Tuning a nanobody against a Gordonia DUF1330 protein

The target was a DUF1330 domain-containing protein from Gordonia sp., possibly just one domain of it. Its site combined helices with neighbouring strands, offering a largely hydrophobic patch with charged side chains nearby.

Target sequence: MELCCLIWATQGNAEGATEYEDEVLALLPDYGGEVVARAIGPGLDDMPHETQFLRLPDQQSLDAYLGDPRRLELNDQREELIERTIVYPVRVTGHR

The binder was a nanobody of 112 residues, numbered here straight along the chain rather than by an antibody scheme.

Starting sequence: EVQLVESGGGLVQAGGSLRLSCVASGIYIWAQNFAWYRQPPGNERDWVATIGRRGTDYADSVKGRFTVSRDNAKNTLYLQMNSLEPEDTATYYCWDPDIDIWGQGTLVTVSS

Predicted structure:
Amino acid sequence: MELCCLIWATQGNAEGATEYEDEVLALLPDYGGEVVARAIGPGLDDMPHETQFLRLPDQQSLDAYLGDPRRLELNDQREELIERTIVYPVRVTGHR
Amino acid sequence: EVQLVESGGGLVQAGGSLRLSCVASGIYIWAQNFAWYRQPPGNERDWVATIGRRGTDYADSVKGRFTVSRDNAKNTLYLQMNSLEPEDTATYYCWDPDIDIWGQGTLVTVSS
């Protein structure tokens, strides 16, 4: 399954949000997941700071990833650093 | 397209229970904040409950009687309504404030 994640950092916290995302994305391989692509931008004019394309084997793997204690331990940091997240299903295609 | 669709409304006697469902499509619910609102006949929409990462919160008028929950595998939000009163009669809506999307609503009628 393939996901698009749009992520907005709280004001003044773009670097901290990126560091938080580094940490949680590093857990994906333990669940057979991968970061297909990750774009980090300036977050101007209501645009997200990050756009991520993720791949996981199935819904069960996603649920296990979301319930990982290492992610749950970071919830307070996420609350401070992340303003908003949107996640929706996509089909990732190649570019030349 | 992103959609929220409520269901489970109907006619119930005072003291009874109902569970409302809100099915999301085109978006995953596990990353979002959601709210339940209700609109009594001839009145404005009133906040009922919120569910998000930080947990749940309830309007005083429903505290202890209503419970919100989510099922990420079914991409569905729930509102469990117990000890219903005639004053709970309304059209109930789920709302995603992050993208400003409302469901079409489900009617709950509580008779005495």
């Amino acid at each position: 399954m393939e996901l698009c994640c749009l992520i907005w950092a709280t004001q003044g916290n773009a670097e901290g949000a990126t560091e938080y995302e580094d940490e949680v994305l590093a857990l994906l391989p333990d669940y057979g997941g991968e970061v297909v692509a990750r774009a980090i931008g300036p977050g101007l004019d209501d645009m997200p700071h990050e756009t991520q394309f993720l791949r996981l084997p199935d819904q069960q793997s996603l649920d296990a990833y979301l319930g990982d204690p290492r992610r749950l331990e970071l919830n307070d940091q996420r609350e401070e650093l992340i303003e908003r997240t949107i996640v929706y299903p996509v089909r990732v295609t190649g570019h030349r | 397209e992103v959609q929220l669709v409520e269901s489970g409304g109907g006619l119930v006697q005072a003291g009874g229970s109902l569970r409302l469902s809100c099915v999301a499509s085109g978006i995953y619910i596990w990353a979002q904040n959601f709210a339940w609102y209700r609109q009594p006949p001839g009145n404005e929409r009133d906040w009922v409950a919120t569910i998000g990462r930080r947990g749940t919160d309830y309007a005083d008028s429903v505290k202890g009687r209503f419970t919100v929950s989510r099922d990420n595998a079914k991409n569905t939000l729930y509102l469990q309504m117990n000890s219903l009163e005639p004053e709970d009669t309304a059209t109930y809506y789920c709302w995603d404030p992050d993208i400003d999307i409302w469901g079409q609503g489900t009617l709950v009628t509580v008779s005495s």

Every structure and binding effect described here was a computational prediction, never a measurement.

At the start, the nanobody's CDR1 loop laid Y28, W30 and A31 against the target around V87. In CDR2, R53 sat near the target's R78 and R54 formed a salt bridge with its E79. In CDR3, D98 and I99 met the target's R84 and I86. A script chose the swaps, making each mutant from the current lead, the best design up to that point.

For the mutant with A31G and P97I, the predicted verdict was a much improved binder. A31 had rested on the target's T85 and V87, whereas glycine only grazed R78 and T85. Position 97, in CDR3, made no lasting contact either way. Elsewhere, W30 gained the target's R71 and T85, R53 moved away from the like-charged R78, and R54 lost its packing against E79. Removing a methyl group may have let CDR1 settle better, though the swaps were not tested separately. This became the current lead.

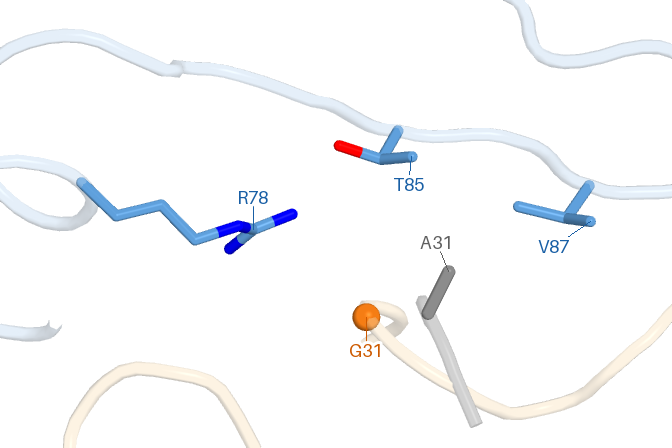
A31G beside the target's R78, T85 and V87, with the old side chain gray, the new one orange and target residues blue. Throughout, dashed lines are the polar contacts of just the one model drawn; the text counts only contacts that most of the models share.

The I27V and R53E mutant was predicted to bind the target better. In CDR1, position 27 traded the target's I86 for Y88. R53 had leaned on E79 and hydrogen-bonded to its backbone, while E53 formed a salt bridge with R78, and the binder's R54 took up the contacts with E79. Placing a negative charge beside a target arginine plausibly helped, although the valine may have contributed. Both swaps were carried forward.

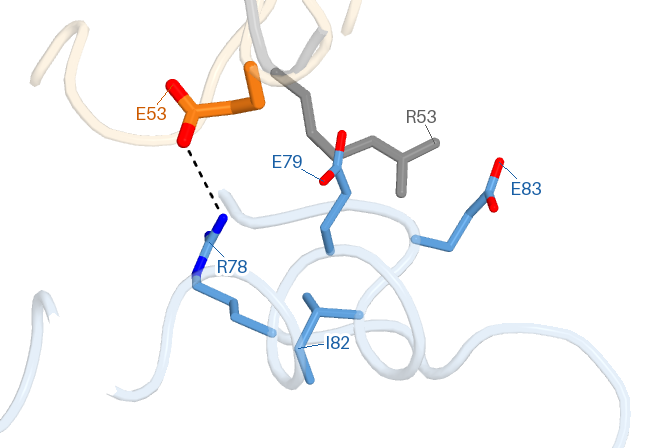
R53E with the target's R78, E79, I82 and E83.

Consider Y28V with R54N, which greatly worsened predicted binding. Y28 had touched the target's L3, L62, V87, Y88 and P89, with a backbone-to-backbone hydrogen bond to V87. R54 had lain against E79 and hydrogen-bonded to the backbones of E79 and I82. The mutant could not be placed reliably on the target, so its contacts were unknown, but both replacements probably offered too little reach. The lead was unchanged.

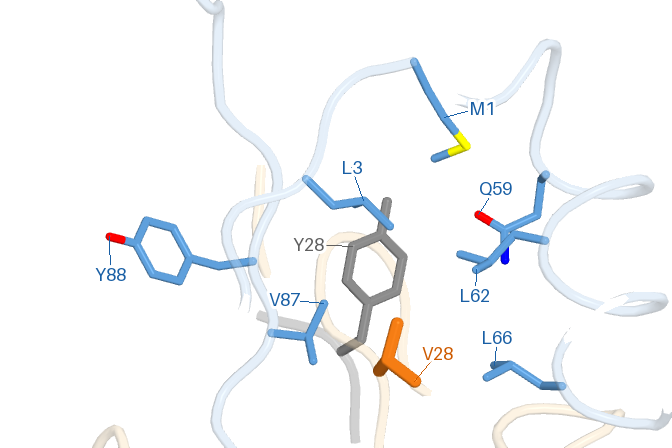
Y28V among the target's M1, L3, Q59, L62, L66, V87 and Y88.

For G31Q with R54K, the computed verdict was a badly impaired binder, with no dependable bound structure. Glutamine added bulk where glycine had only skimmed the target's R78 and T85. Lysine kept the charge of R54 but lacked the broad guanidinium group suited to bridging backbone oxygens. Either swap could have been responsible, and neither was kept.

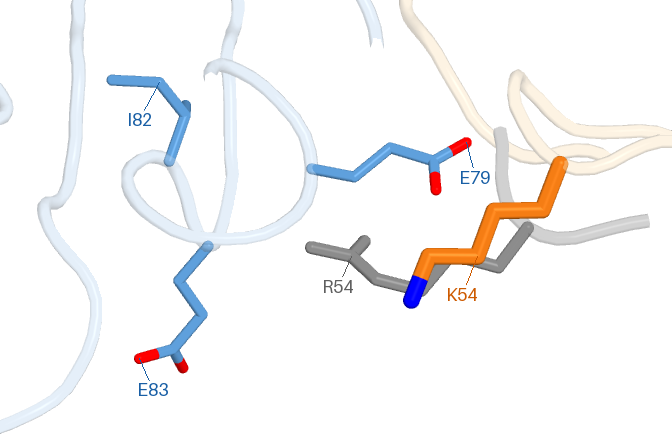
R54K near the target's E79, I82 and E83.

The W30M and R54G mutant was expected to bind far worse and was set aside. W30 had spanned the target's helices and strand, touching L66, R71, R78, T85 and V87. Methionine is hydrophobic but has no flat ring to cover such an area, and glycine left no side chain to meet E79. These were only likely explanations, since no trustworthy arrangement emerged.

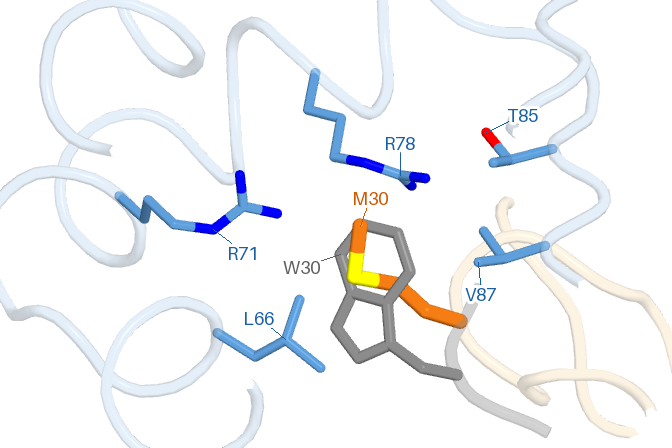
W30M with the target's L66, R71, R78, T85 and V87.

Consider Y28W with R54M, which sharply weakened modelled binding and left the lead in place. The nanobody's position became uncertain. Tryptophan kept an aromatic ring at 28 but may have been the wrong shape for the patch around the target's L3 and V87, while methionine could not supply the side-chain hydrogen bonds of R54.

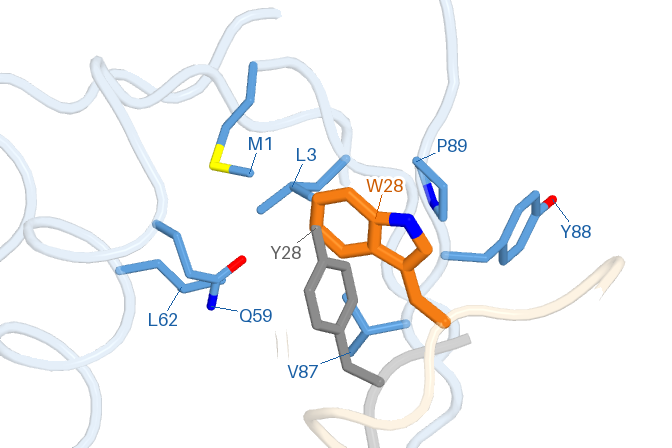
Y28W among the target's M1, L3, Q59, L62, V87, Y88 and P89.

For Y28T with W30S, the predicted verdict was a severely impaired binder, and it was dropped. The large CDR1 rings that had flanked the target's V87 both gave way to small polar side chains. No convincing complex formed, probably because so much hydrophobic contact had been removed at once.

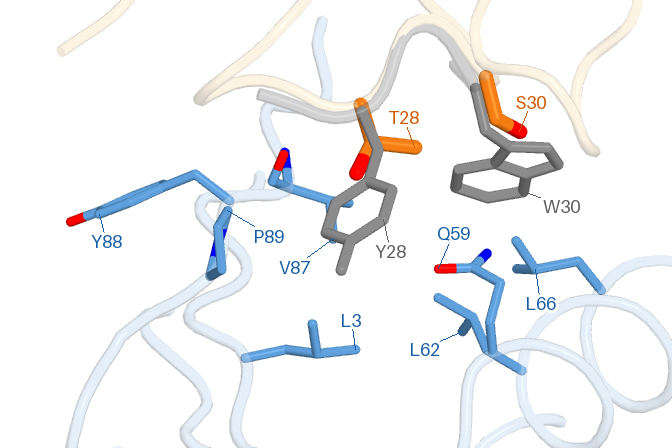
Y28T and W30S laid onto the earlier design's pose, with the target's L3, Q59, L62, L66, V87, Y88 and P89.

The G31S and R54Y mutant was predicted to bind much worse. S31 touched the target's T85 and hydrogen-bonded to its backbone, while Y54 still lay against E79 but lost the arginine's hydrogen bonds. Meanwhile, the binder's Y28 exchanged L62 for M1, and W30 lost R71. Even a small side chain at 31 may have nudged CDR1 out of position, and the new hydrogen bond did not rescue the pair. The lead stayed.

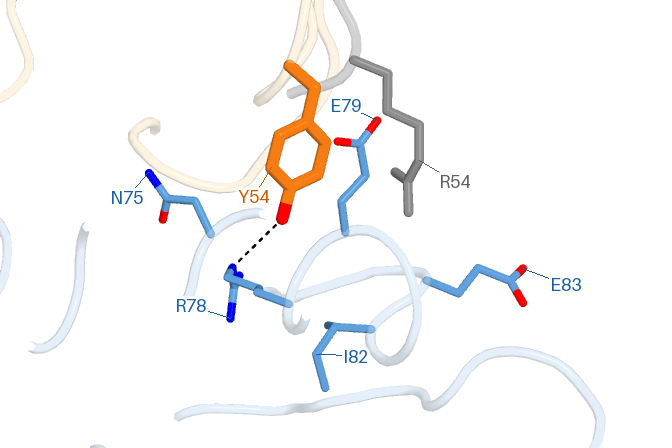
R54Y with the target's N75, R78, E79, I82 and E83.

Consider Q32F with D98P, which greatly reduced predicted binding and was not kept. Q32, in CDR1, had only brushed the target's T85, while D98 had rested against R84 and hydrogen-bonded to it through its own backbone. Proline could have distorted that backbone, or phenylalanine could have crowded the strand. Without a reliable complex, the cause remained open.

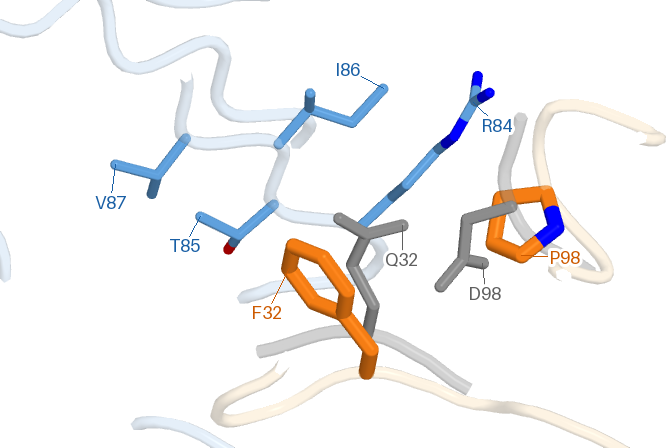
D98P and Q32F laid onto the earlier design's pose, with the target's R84, T85, I86 and V87.

For Y28W with D98T, the computed verdict was a much poorer binder, and the lead stood. Tryptophan again enlarged the ring beside the target's V87, and threonine removed a negative charge next to R84. No well-defined binding mode remained. Tryptophan at 28 had now lost with different partners, which cast suspicion on it without isolating it.

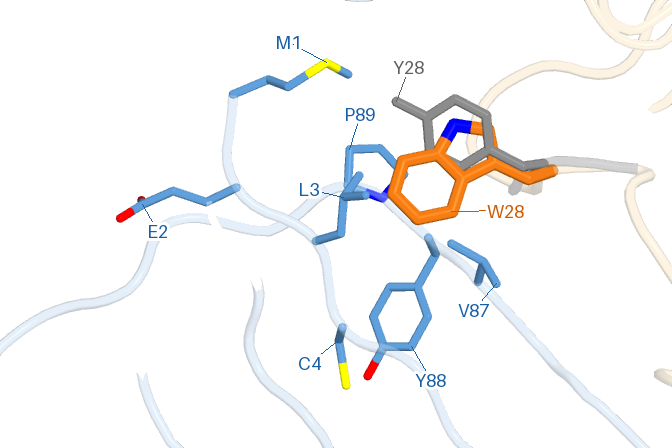
Y28W laid onto the earlier design's pose, with the target's M1, E2, L3, C4, V87, Y88 and P89.

The W30Y and R54Y mutant was expected to bind far worse and was discarded. Its placement was unreliable. Tyrosine's smaller ring may not have covered the stretch from the target's L66 to V87 as tryptophan had, and tyrosine at 54 had already failed to reproduce the arginine's hydrogen bonds.

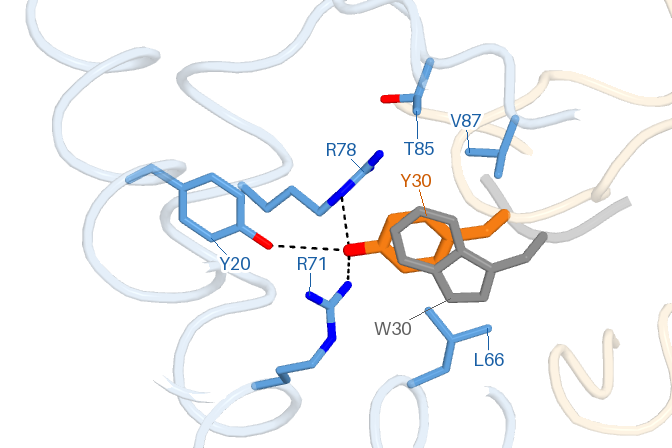
W30Y with the target's Y20, L66, R71, R78, T85 and V87.

Consider R54W with D57E, which improved predicted binding. W54 gave up the hydrogen bonds to the backbones of the target's E79 and I82, but spread along the helix over N75, R78 and E79. Position 57, in CDR2, had no persistent contact before or after. Tryptophan was therefore the likelier contributor, its broad face perhaps compensating for the lost bonds where tyrosine had reached only E79. Arginine was evidently dispensable here. This mutant became the current lead.

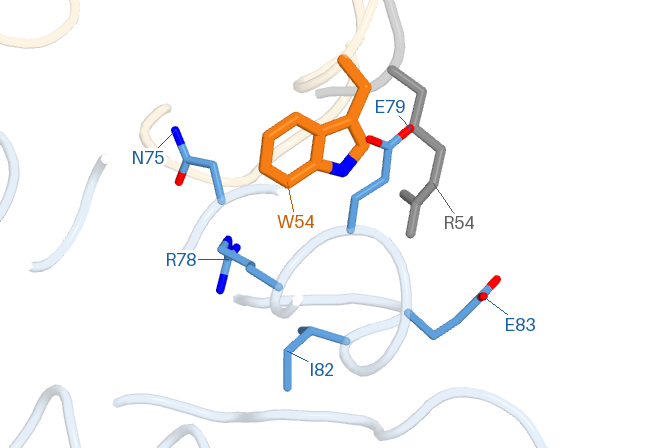
R54W with the target's N75, R78, E79, I82 and E83.

For G26N with D98L, the predicted verdict was a badly impaired binder, which was not carried forward. G26, in CDR1, had lightly touched the target's Y88 and P89, and asparagine may have crowded them or constrained the loop. Leucine put an uncharged, greasy group beside R84. The modelled complex was too uncertain to tell these effects apart.

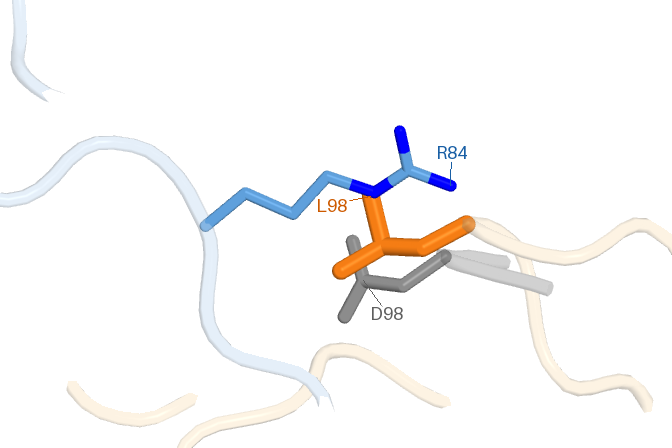
D98L laid onto the earlier design's pose, beside the target's R84.

The Y28L and D100N mutant was computed to bind far worse, leaving the lead as it was. L28 kept the backbone hydrogen bond and its contact with the target's V87, but lost L3, L62, Y88 and P89. Position 100, in CDR3, stayed without any steady contact. This suggested that pairing with the strand was not enough without the tyrosine's wide coverage.

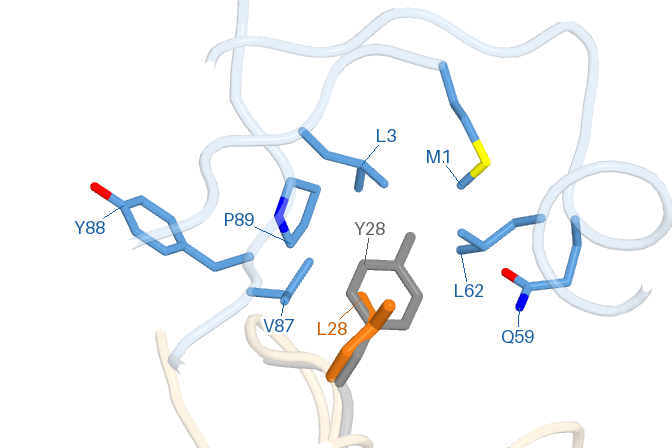
Y28L among the target's M1, L3, Q59, L62, V87, Y88 and P89.

Consider D98A with I99L, which greatly worsened modelled binding and was rejected. Alanine removed the carboxylate near the target's R84, and leucine moved the branch point of the side chain that had met I86. Either might have loosened CDR3, but there was no credible bound structure to check.

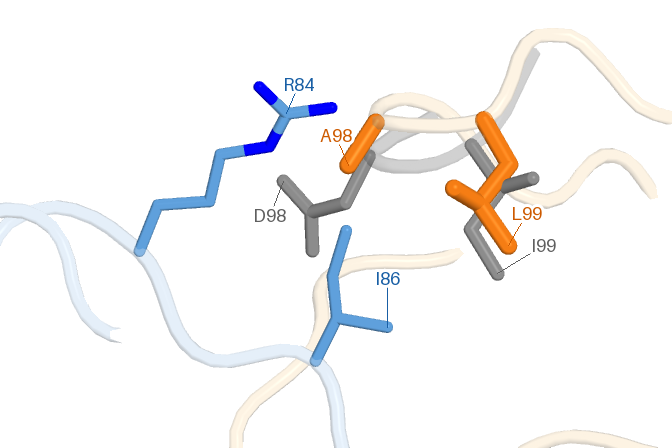
D98A and I99L laid onto the earlier design's pose, with the target's R84 and I86.

For Y28F with D98E, the predicted verdict was a much weaker binder, so the lead remained. Both swaps were conservative, removing a hydroxyl at 28 and lengthening the acid beside the target's R84, yet the nanobody found no dependable placement. The earlier contacts did not explain so large a drop, though exact shape may have mattered at either position.

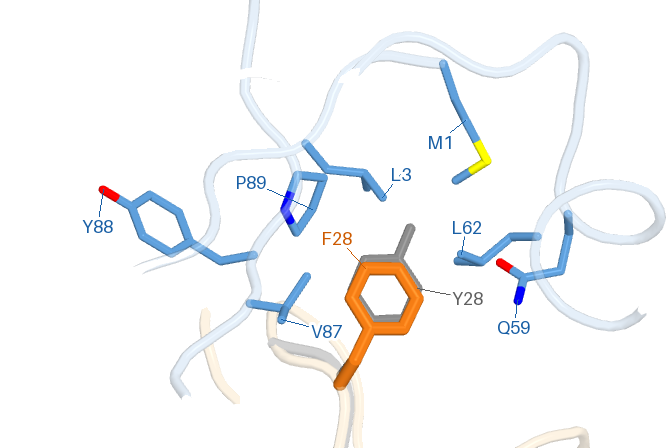
Y28F among the target's M1, L3, Q59, L62, V87, Y88 and P89.

The best design overall was the mutant that added R54W and D57E to the earlier A31G, P97I, I27V and R53E. It was predicted to bind far better than the start, with a confidently modelled interface.

Final sequence: EVQLVESGGGLVQAGGSLRLSCVASGVYIWGQNFAWYRQPPGNERDWVATIGEWGTEYADSVKGRFTVSRDNAKNTLYLQMNSLEPEDTATYYCWDIDIDIWGQGTLVTVSS

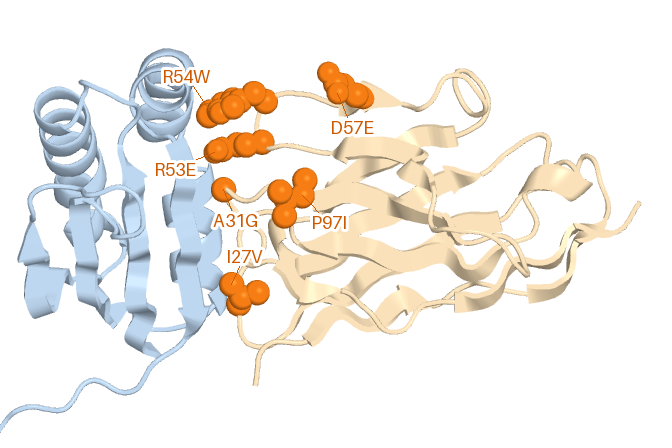
The final complex, with the target pale blue, the binder pale orange and side chains that differ from the start as orange spheres.

The predictions favored an interface carried by large rings in CDR1: tyrosine at 28, covering the target's L3, L62 and V87 to P89 while pairing with the V87 backbone, and tryptophan at 30, reaching L66, R71, R78 and V87. Around these, they favored valine at 27 against Y88 and glycine at 31. On the target's helix, they favored glutamate at 53 opposite R78 and tryptophan at 54 across N75, R78 and E79. In CDR3, they favored keeping D98 against R84 and I99 against I86.

The things to avoid were a positive charge facing R78, added bulk at 31, and replacing Y28, W30 or D98, even with close relatives. Because every swap came with a partner, these preferences were inferences, best supported where different replacements at one position repeatedly lowered predicted binding.